The target is a DUF5615 domain-containing protein from an unclassified Bacteroidota bacterium.

Target sequence: MKFILDAHIPPSLCDIFKRNGYKAMHTMNLPHKNESSDKEICKAAKKQGLIVITKDSDFYYSHLLLNEPEKLLLLKTGNISTQKLKSVFLKYLPEITKAFKTHNLIELHKDCLIY

Starting nanobody, numbered sequentially rather than by an antibody scheme: DVQLVESGGGLVHPGGSLRLSCAASGRGGSIYAMGWFRQAPGKDREFVAAILWRTGTTYYADSVQGRFTISRDNDKNSVYLQMNSLKPEDTAVYYCAARFLFYDGGTERYIPYWGRGTQVTVSS

Structure prediction before any mutation:
Amino acid sequence: MKFILDAHIPPSLCDIFKRNGYKAMHTMNLPHKNESSDKEICKAAKKQGLIVITKDSDFYYSHLLLNEPEKLLLLKTGNISTQKLKSVFLKYLPEITKAFKTHNLIELHKDCLIY
Amino acid sequence: DVQLVESGGGLVHPGGSLRLSCAASGRGGSIYAMGWFRQAPGKDREFVAAILWRTGTTYYADSVQGRFTISRDNDKNSVYLQMNSLKPEDTAVYYCAARFLFYDGGTERYIPYWGRGTQVTVSS
Repeated sequence: MKFILDAHIPPSLCDIFKRNGYKAMHTMNLPHKNESSDKEICKAAKKQGLIVITKDSDFYYSHLLLNEPEKLLLLKTGNISTQKLKSVFLKYLPEITKAFKTHNLIELHKDCLIY
Repeated sequence: DVQLVESGGGLVHPGGSLRLSCAASGRGGSIYAMGWFRQAPGKDREFVAAILWRTGTTYYADSVQGRFTISRDNDKNSVYLQMNSLKPEDTAVYYCAARFLFYDGGTERYIPYWGRGTQVTVSS
């Protein structure tokens, strides 16, 4: 199971996925880095089988209407510190990965998942 | 096979209004969501508005919020975009998009479809 984090998510969050046995990349690893378009991110995700992780509702609308990306983790945590975001991810990561076996859209809130 | 047919594009002066229509045809599935994207020359495709079919929940891009209204007619499998207070920046080809739910041997499949687009030009 593989992930790509968009530009607005701290790159250090990739370490949480990697330490738990998952592959993760950040948009800074793409040719246009943090200026990569939504189209480029979705193209990379399709080619490599990546789950897109983002706060941007434009990805939700594109998933809703176009199935682009095919799998989306939408962050609805609000403005929280990187430390707090990491703790929320650590808490929910086992359920997130289990849910993506049967679901394509997951929302992560501070205190729950919605899918 | 699903087909989407757009209509209602045209030329209008700034501050004017247009109403776009999109009718979905096809058999064997149900509409999950319908909506609109637009693409101006030399720019990437941009989300405009969407509506969830079952609940009627609507979504809008920030650039059109308060000026555009999306609506649906369940009986006609149609979606509409009322565009008011049009600006030159709204000039684009507007594409209808729909995602259909099909059941294939007990498996749910969500399939996206596109229309051919309709030109909207806002110019003096």

All structures and changes in binding described here are predicted, not measured.

Would a Y32L variant bind better or worse than the starting nanobody, our first incumbent? Worse; predicted binding drops. In CDR1, the binder's Tyr32 rests against the target's Leu64. With leucine there, the complex can no longer be placed reliably. Leucine is hydrophobic too, so the ring's reach or flat face may be what matters. Tyr32 stays.

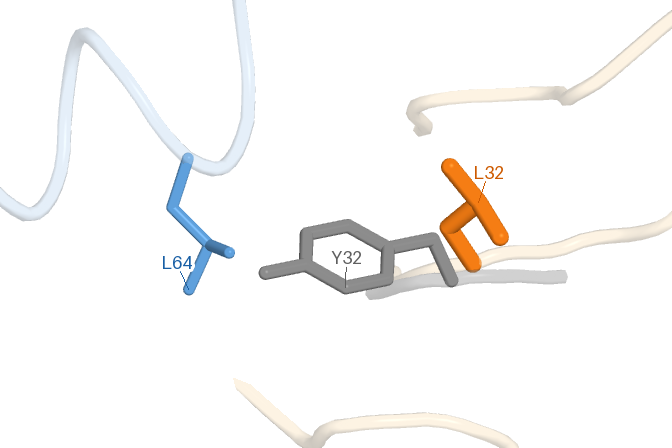
Y32L beside the target's Leu64, with the old side chain gray, the new one orange and target residues blue. Throughout, dashed lines are the polar contacts of just the one model drawn; some don't hold up in repeat predictions, and the text doesn't count them.

Say we put Y32R into the binder. Gain, loss, or no real change? A large predicted loss. Arginine replaces the ring lying against the target's Leu64 with a flexible, charged side chain, probably a poor partner for that nonpolar surface. No dependable binding arrangement emerges, and the mutation is dropped.

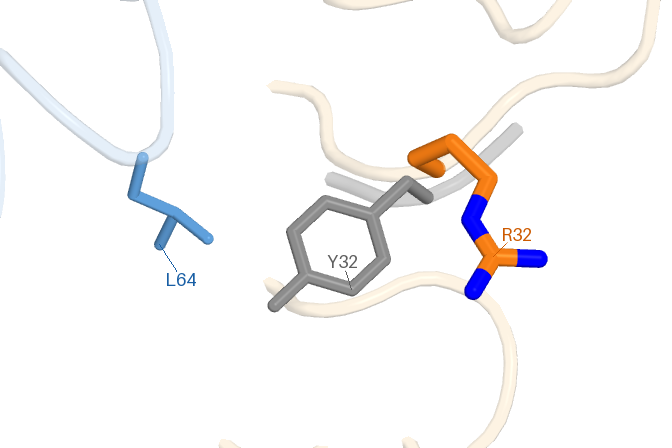
Y32R near the target's Leu64.

Does L52V bind more tightly than the incumbent? Yes, more tightly, by prediction. This CDR2 position also meets the target's Leu64, and valine keeps that contact with a shorter, branched side chain. Since the partner is unchanged, the contacts do not explain the improvement. Val52 is carried forward.

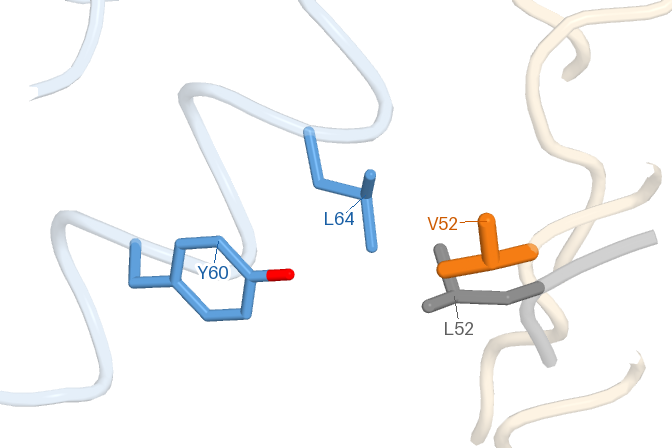
L52V with the target's Tyr60 and Leu64.

Should we expect G35W to bind better or worse than the incumbent? Far worse. The binder's Gly35, in CDR1, only grazes the target's Leu65, and the tryptophan variant yields no trustworthy complex. What looks like a gap to fill may be room that Leu65 needs, which a bulky indole would take away. Gly35 stays.

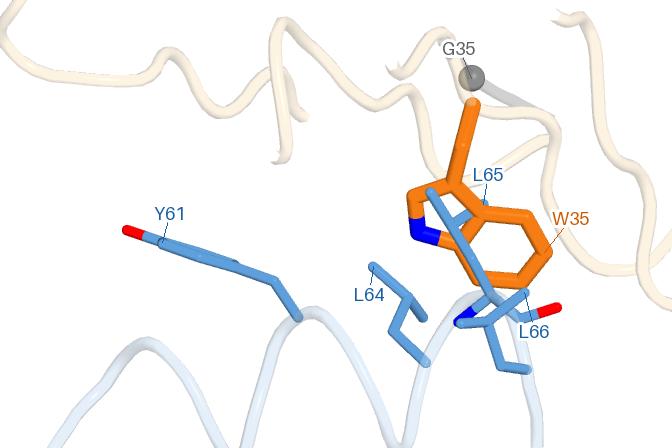
G35W laid onto the earlier design's pose, with the target's Tyr61, Leu64, Leu65 and Leu66.

Suppose we introduce R99K. Does binding gain, lose, or hold steady? It gains in the model. In CDR3, Arg99 hydrogen-bonds to the target's Asn67 and to the backbone of His63 and Leu64. Lysine preserves these bonds, while its close contacts shift from Leu65 and Asn67 to Leu64 and Leu65. The backbone of the binder's Tyr110 also picks up a hydrogen bond to Asn67. A slimmer donor may fit more comfortably where the target's helix ends. Lys99 joins the incumbent.

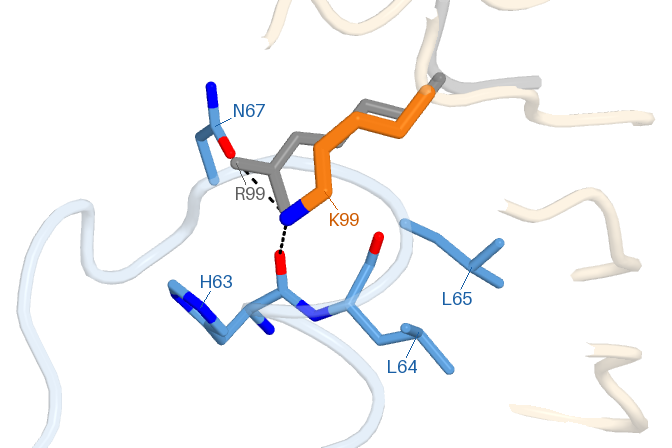
R99K among the target's His63, Leu64, Leu65 and Asn67.

Does V52I+K99H+P112K hold the target more tightly? No, it is predicted to bind far less tightly. The mutations disturb Val52's contact with the target's Leu64, Lys99's hydrogen bonds, and the seat of CDR3's Pro112 against the target's Leu66 and Asn67. The resulting complex is too uncertain to read. Histidine may lack reach, and lysine may suit Leu66 poorly, but the blame cannot be divided. None is kept.

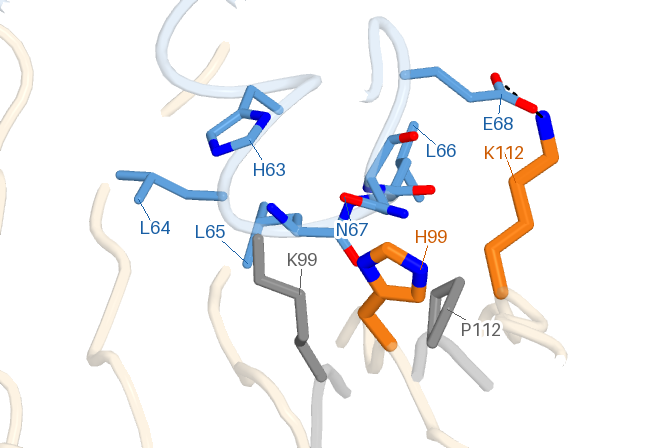
K99H and P112K with the target's His63, Leu64, Leu65, Leu66, Asn67 and Glu68.

Is A97G a better or worse binder than the incumbent? Worse; computed binding falls. Ala97, at the base of CDR3, brushes the target's Leu65 and Leu66. Glycine brushes only Leu65, and the binder's Lys99 loses its own contact with that leucine. The methyl group probably helps fill the space or steady the loop, so Ala97 remains.

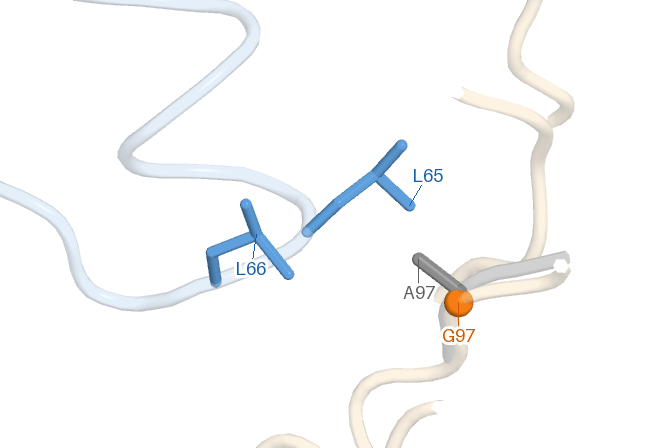
A97G beside the target's Leu65 and Leu66.

Say we try G35K. Gain, loss, or little difference? A large loss is predicted. Glycine's faint contact with the target's Leu65 gives way to a complex that cannot be modelled with confidence. Lysine and tryptophan differ greatly in chemistry yet fare alike, suggesting a shortage of space, perhaps compounded here by burying a charge. Gly35 is retained.

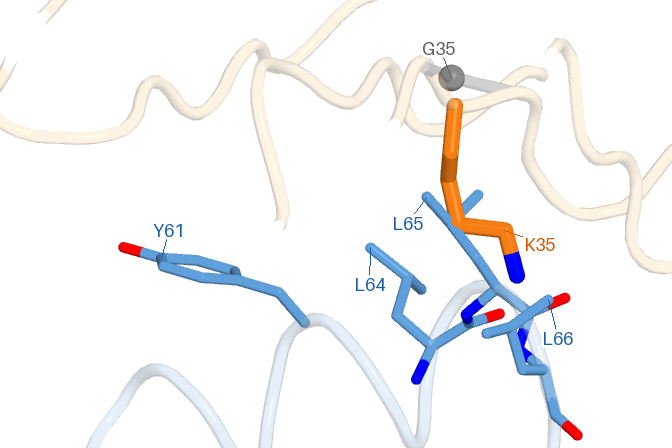
G35K laid onto the earlier design's pose, with the target's Tyr61, Leu64, Leu65 and Leu66.

Does P112I tighten binding? No, predicted binding is much weaker. The binder's Pro112 nestles against the target's Leu66 and Asn67, whereas isoleucine leaves the docking unresolved. Both are nonpolar, so proline's compact ring or its restraint on the CDR3 backbone is probably what counts. The incumbent stands.

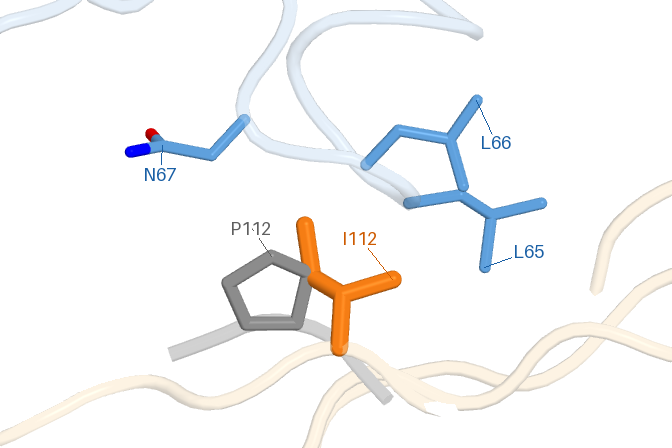
P112I near the target's Leu65, Leu66 and Asn67.

Would I31P+V52R+Y59I bind better or worse than the incumbent? Better; predicted binding improves. Position 31, in CDR1, has no lasting contact with the target before or after. Arg52 keeps valine's contact with the target's Leu64 and extends to Leu105, plausibly using its long hydrocarbon stem. In CDR2, Tyr59 hydrogen-bonded to the target's Tyr60 and lay against Tyr60, Tyr61 and Leu64; Ile59 simply leans on Tyr60.

Other contacts shift too. The binder's Tyr32 now touches and hydrogen-bonds to the target's His63, and framework Phe37 reaches the target's Tyr61. Gone are the salt bridge from the binder's Arg45 to Glu68, Lys99's bond to the Leu64 backbone and Tyr110's backbone bond to Asn67. This trial alone cannot credit any one mutation, and all three are carried forward.

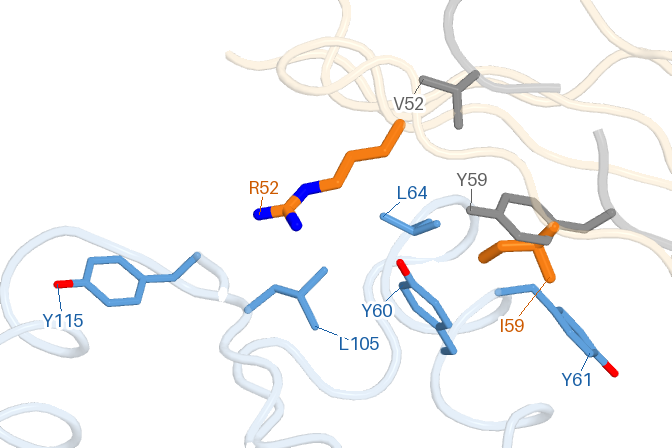
V52R and Y59I with the target's Tyr60, Tyr61, Leu64, Leu105 and Tyr115.

Suppose we add Y32V+R54E+A98F. Gain, loss, or no real change? A heavy predicted loss, with no reliable complex to inspect. Valine removes the ring and hydroxyl that engage the target's His63 and Leu64. Glutamate cannot donate the hydrogen bond that CDR2's Arg54 makes to the target's Tyr115 backbone. Phenylalanine adds bulk where CDR3's Ala98 just skims the target's Leu65. Any of these could be responsible, and all are discarded.

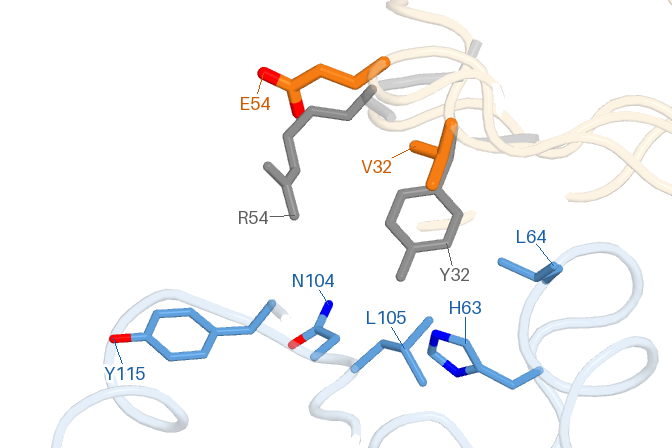
Y32V and R54E laid onto the earlier design's pose, with the target's His63, Leu64, Asn104, Leu105 and Tyr115.

Does Y110H bind more tightly than the incumbent? No, about as tightly, by prediction. In CDR3, Tyr110 hydrogen-bonds to the target's Asn104. Histidine keeps that bond and also settles against Asn67 and Asn104, while the binder's Ile59 gains contact with the target's Tyr61. Either polar ring seems adequate, and the extra contacts bring no clear benefit. Tyr110 stays.

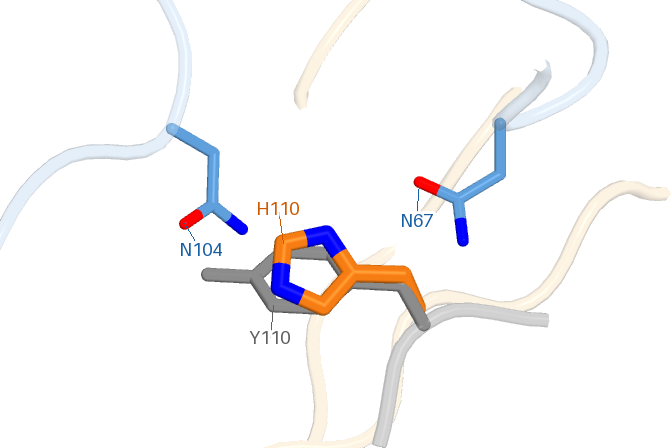
Y110H with the target's Asn67 and Asn104.

Should I59M bind better or worse? Worse; modelled binding declines. Methionine spreads beyond isoleucine's partner, the target's Tyr60, to its Ser57 and Tyr61, but the binder's Tyr110 loses its bond to Asn104. The longer side chain may nudge the binder out of its preferred position, so touching more of the target need not help. Ile59 is kept.

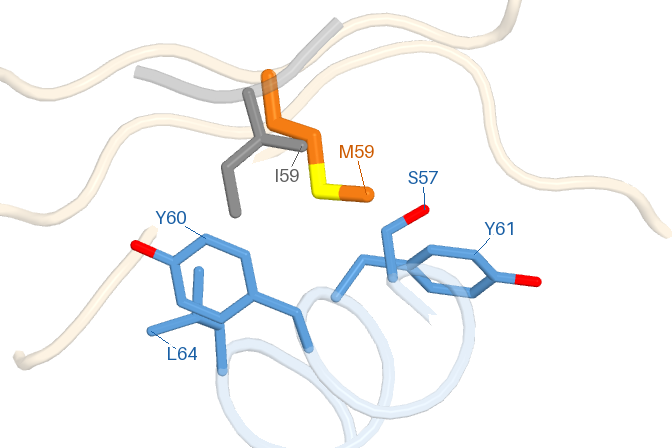
I59M with the target's Ser57, Tyr60, Tyr61 and Leu64.

Say we restore the original residue with I59Y. Gain, loss, or neither? A large loss in predicted binding. Tyrosine regains its hydrogen bond to the target's Tyr60 and its contacts with Tyr61 and Leu64. Lys99's bond to the Leu64 backbone and Tyr110's backbone bond to Asn67 also return. However, the binder's Tyr32 lets go of His63, and Phe37 of Tyr61. This reversal isolates the value of Ile59 in the incumbent, where its compactness seems to allow a better overall fit. Isoleucine stays.

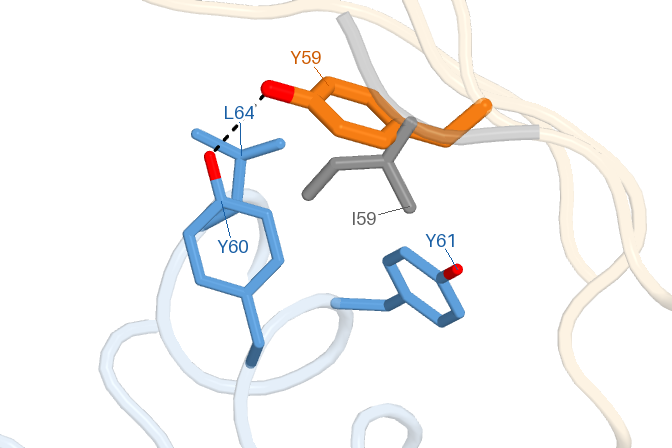
I59Y with the target's Tyr60, Tyr61 and Leu64.

Does T57S strengthen the binder's hold? No, predicted binding is essentially level. The binder's Thr57, in CDR2, makes only glancing contact with the target's Tyr60, and serine does likewise. The extra methyl group apparently contributes little at this edge of the interface. The incumbent keeps Thr57.

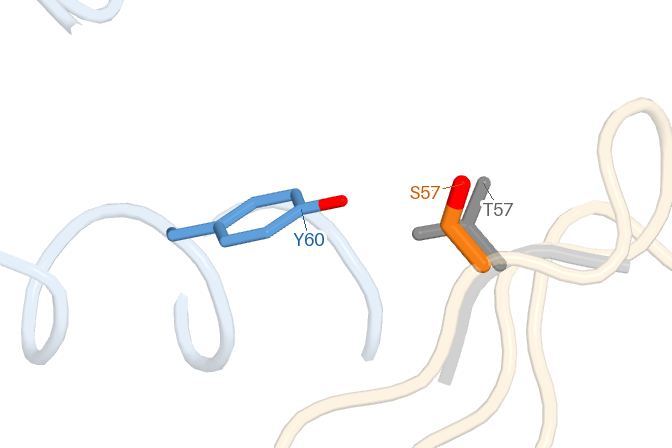
T57S near the target's Tyr60.

Would R52T bind better or worse than the incumbent? Worse; binding is expected to drop. Threonine still meets the target's Leu64 but falls short of Leu105. Although the binder's Ile59 gains the target's Tyr61, Phe37 loses it, and Tyr32 parts from His63. Arginine's reach may help maintain the arrangement that supports those contacts. Arg52 remains.

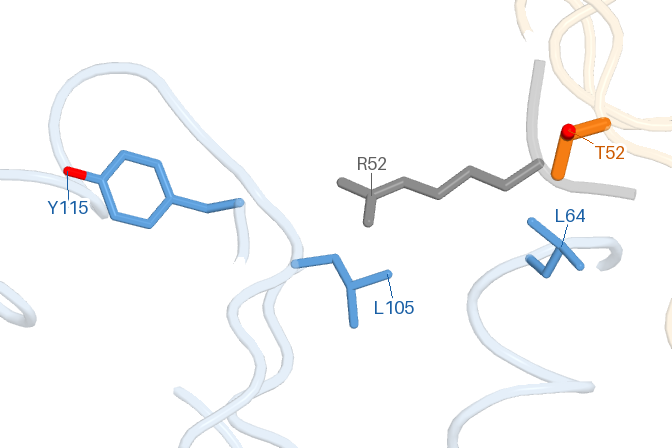
R52T with the target's Leu64, Leu105 and Tyr115.

Suppose we make K99Q. Gain, loss, or no real change? No real change is predicted. Glutamine keeps lysine's hydrogen bond to the target's His63 backbone and trades the one to Asn67 for one to the Leu64 backbone. It still lies against Leu65 and Asn67, though no longer against Leu64. A neutral amide does about as well, suggesting that hydrogen-bond donation matters more than charge. Lys99 stays.

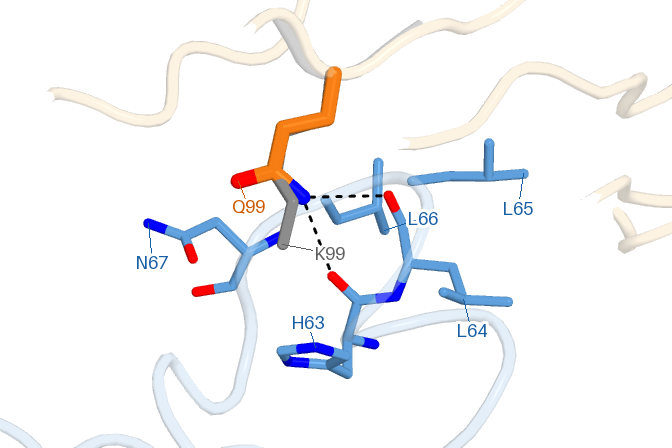
K99Q with the target's His63, Leu64, Leu65, Leu66 and Asn67.

Does R52L bind more tightly than the incumbent? No, less tightly in the model. Leucine retains the target's Leu64 but misses Leu105. As with threonine, the binder's Tyr32 loses His63 and Phe37 loses Tyr61, and new contacts from Ile59 to Tyr61 and Pro112 to Asn67 do not compensate. A polar and a nonpolar replacement give the same pattern, which points to arginine's length, or possibly its charged tip, as the useful feature. Arg52 is kept.

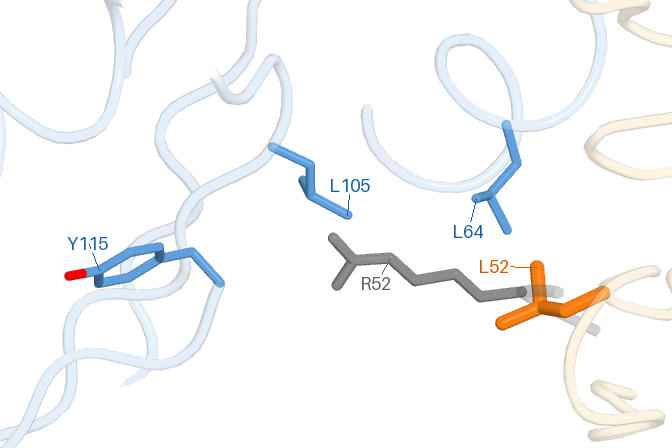
R52L with the target's Leu64, Leu105 and Tyr115.

The best design overall carries I31P+L52R+Y59I+R99K. Its interface is modelled with confidence, and it is predicted to bind far better than the starting nanobody.

Its sequence is: DVQLVESGGGLVHPGGSLRLSCAASGRGGSPYAMGWFRQAPGKDREFVAAIRWRTGTTIYADSVQGRFTISRDNDKNSVYLQMNSLKPEDTAVYYCAAKFLFYDGGTERYIPYWGRGTQVTVSS

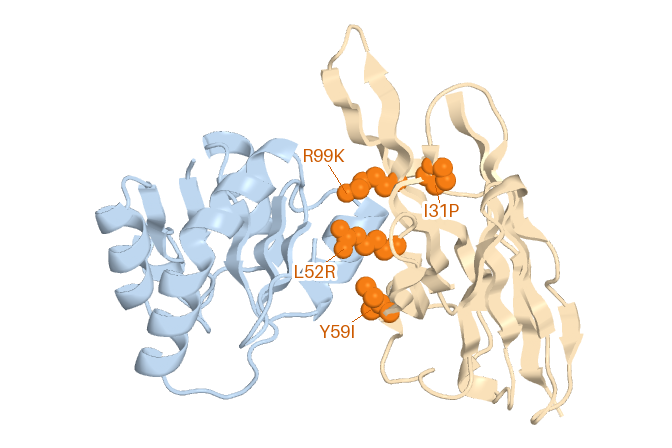
The final complex, with the target pale blue, the binder pale orange and side chains that differ from the start as orange spheres.

The predictions favor a binder that closely surrounds the target's helical stretch from Tyr60 to Leu66. The binder's Tyr32 and Ala33 cover Leu64, while Phe37, Phe47, Ala50, Pro112 and Trp114 supply nonpolar surface for Tyr61, Leu65 and Leu66. Tyrosine is preferred at binder position 32, where it also hydrogen-bonds to His63, and proline at 112. Arginine at 52 spans the target's Leu64 and Leu105, and compact isoleucine at 59 suits Tyr60. The contribution of Pro31 was never isolated.

Along the polar rim, the models favor a slender donor, lysine or glutamine, at binder position 99 for the target's His63 backbone, and tyrosine or histidine at 110 for Asn104. The binder's Arg54 bonds to the target's Tyr115 backbone, though it was never changed alone. The predictions argue against large side chains at Gly35, stripping the methyl from Ala97, replacing the ring of Tyr32 or Pro112, shortening Arg52, and enlarging Ile59 merely to add contacts.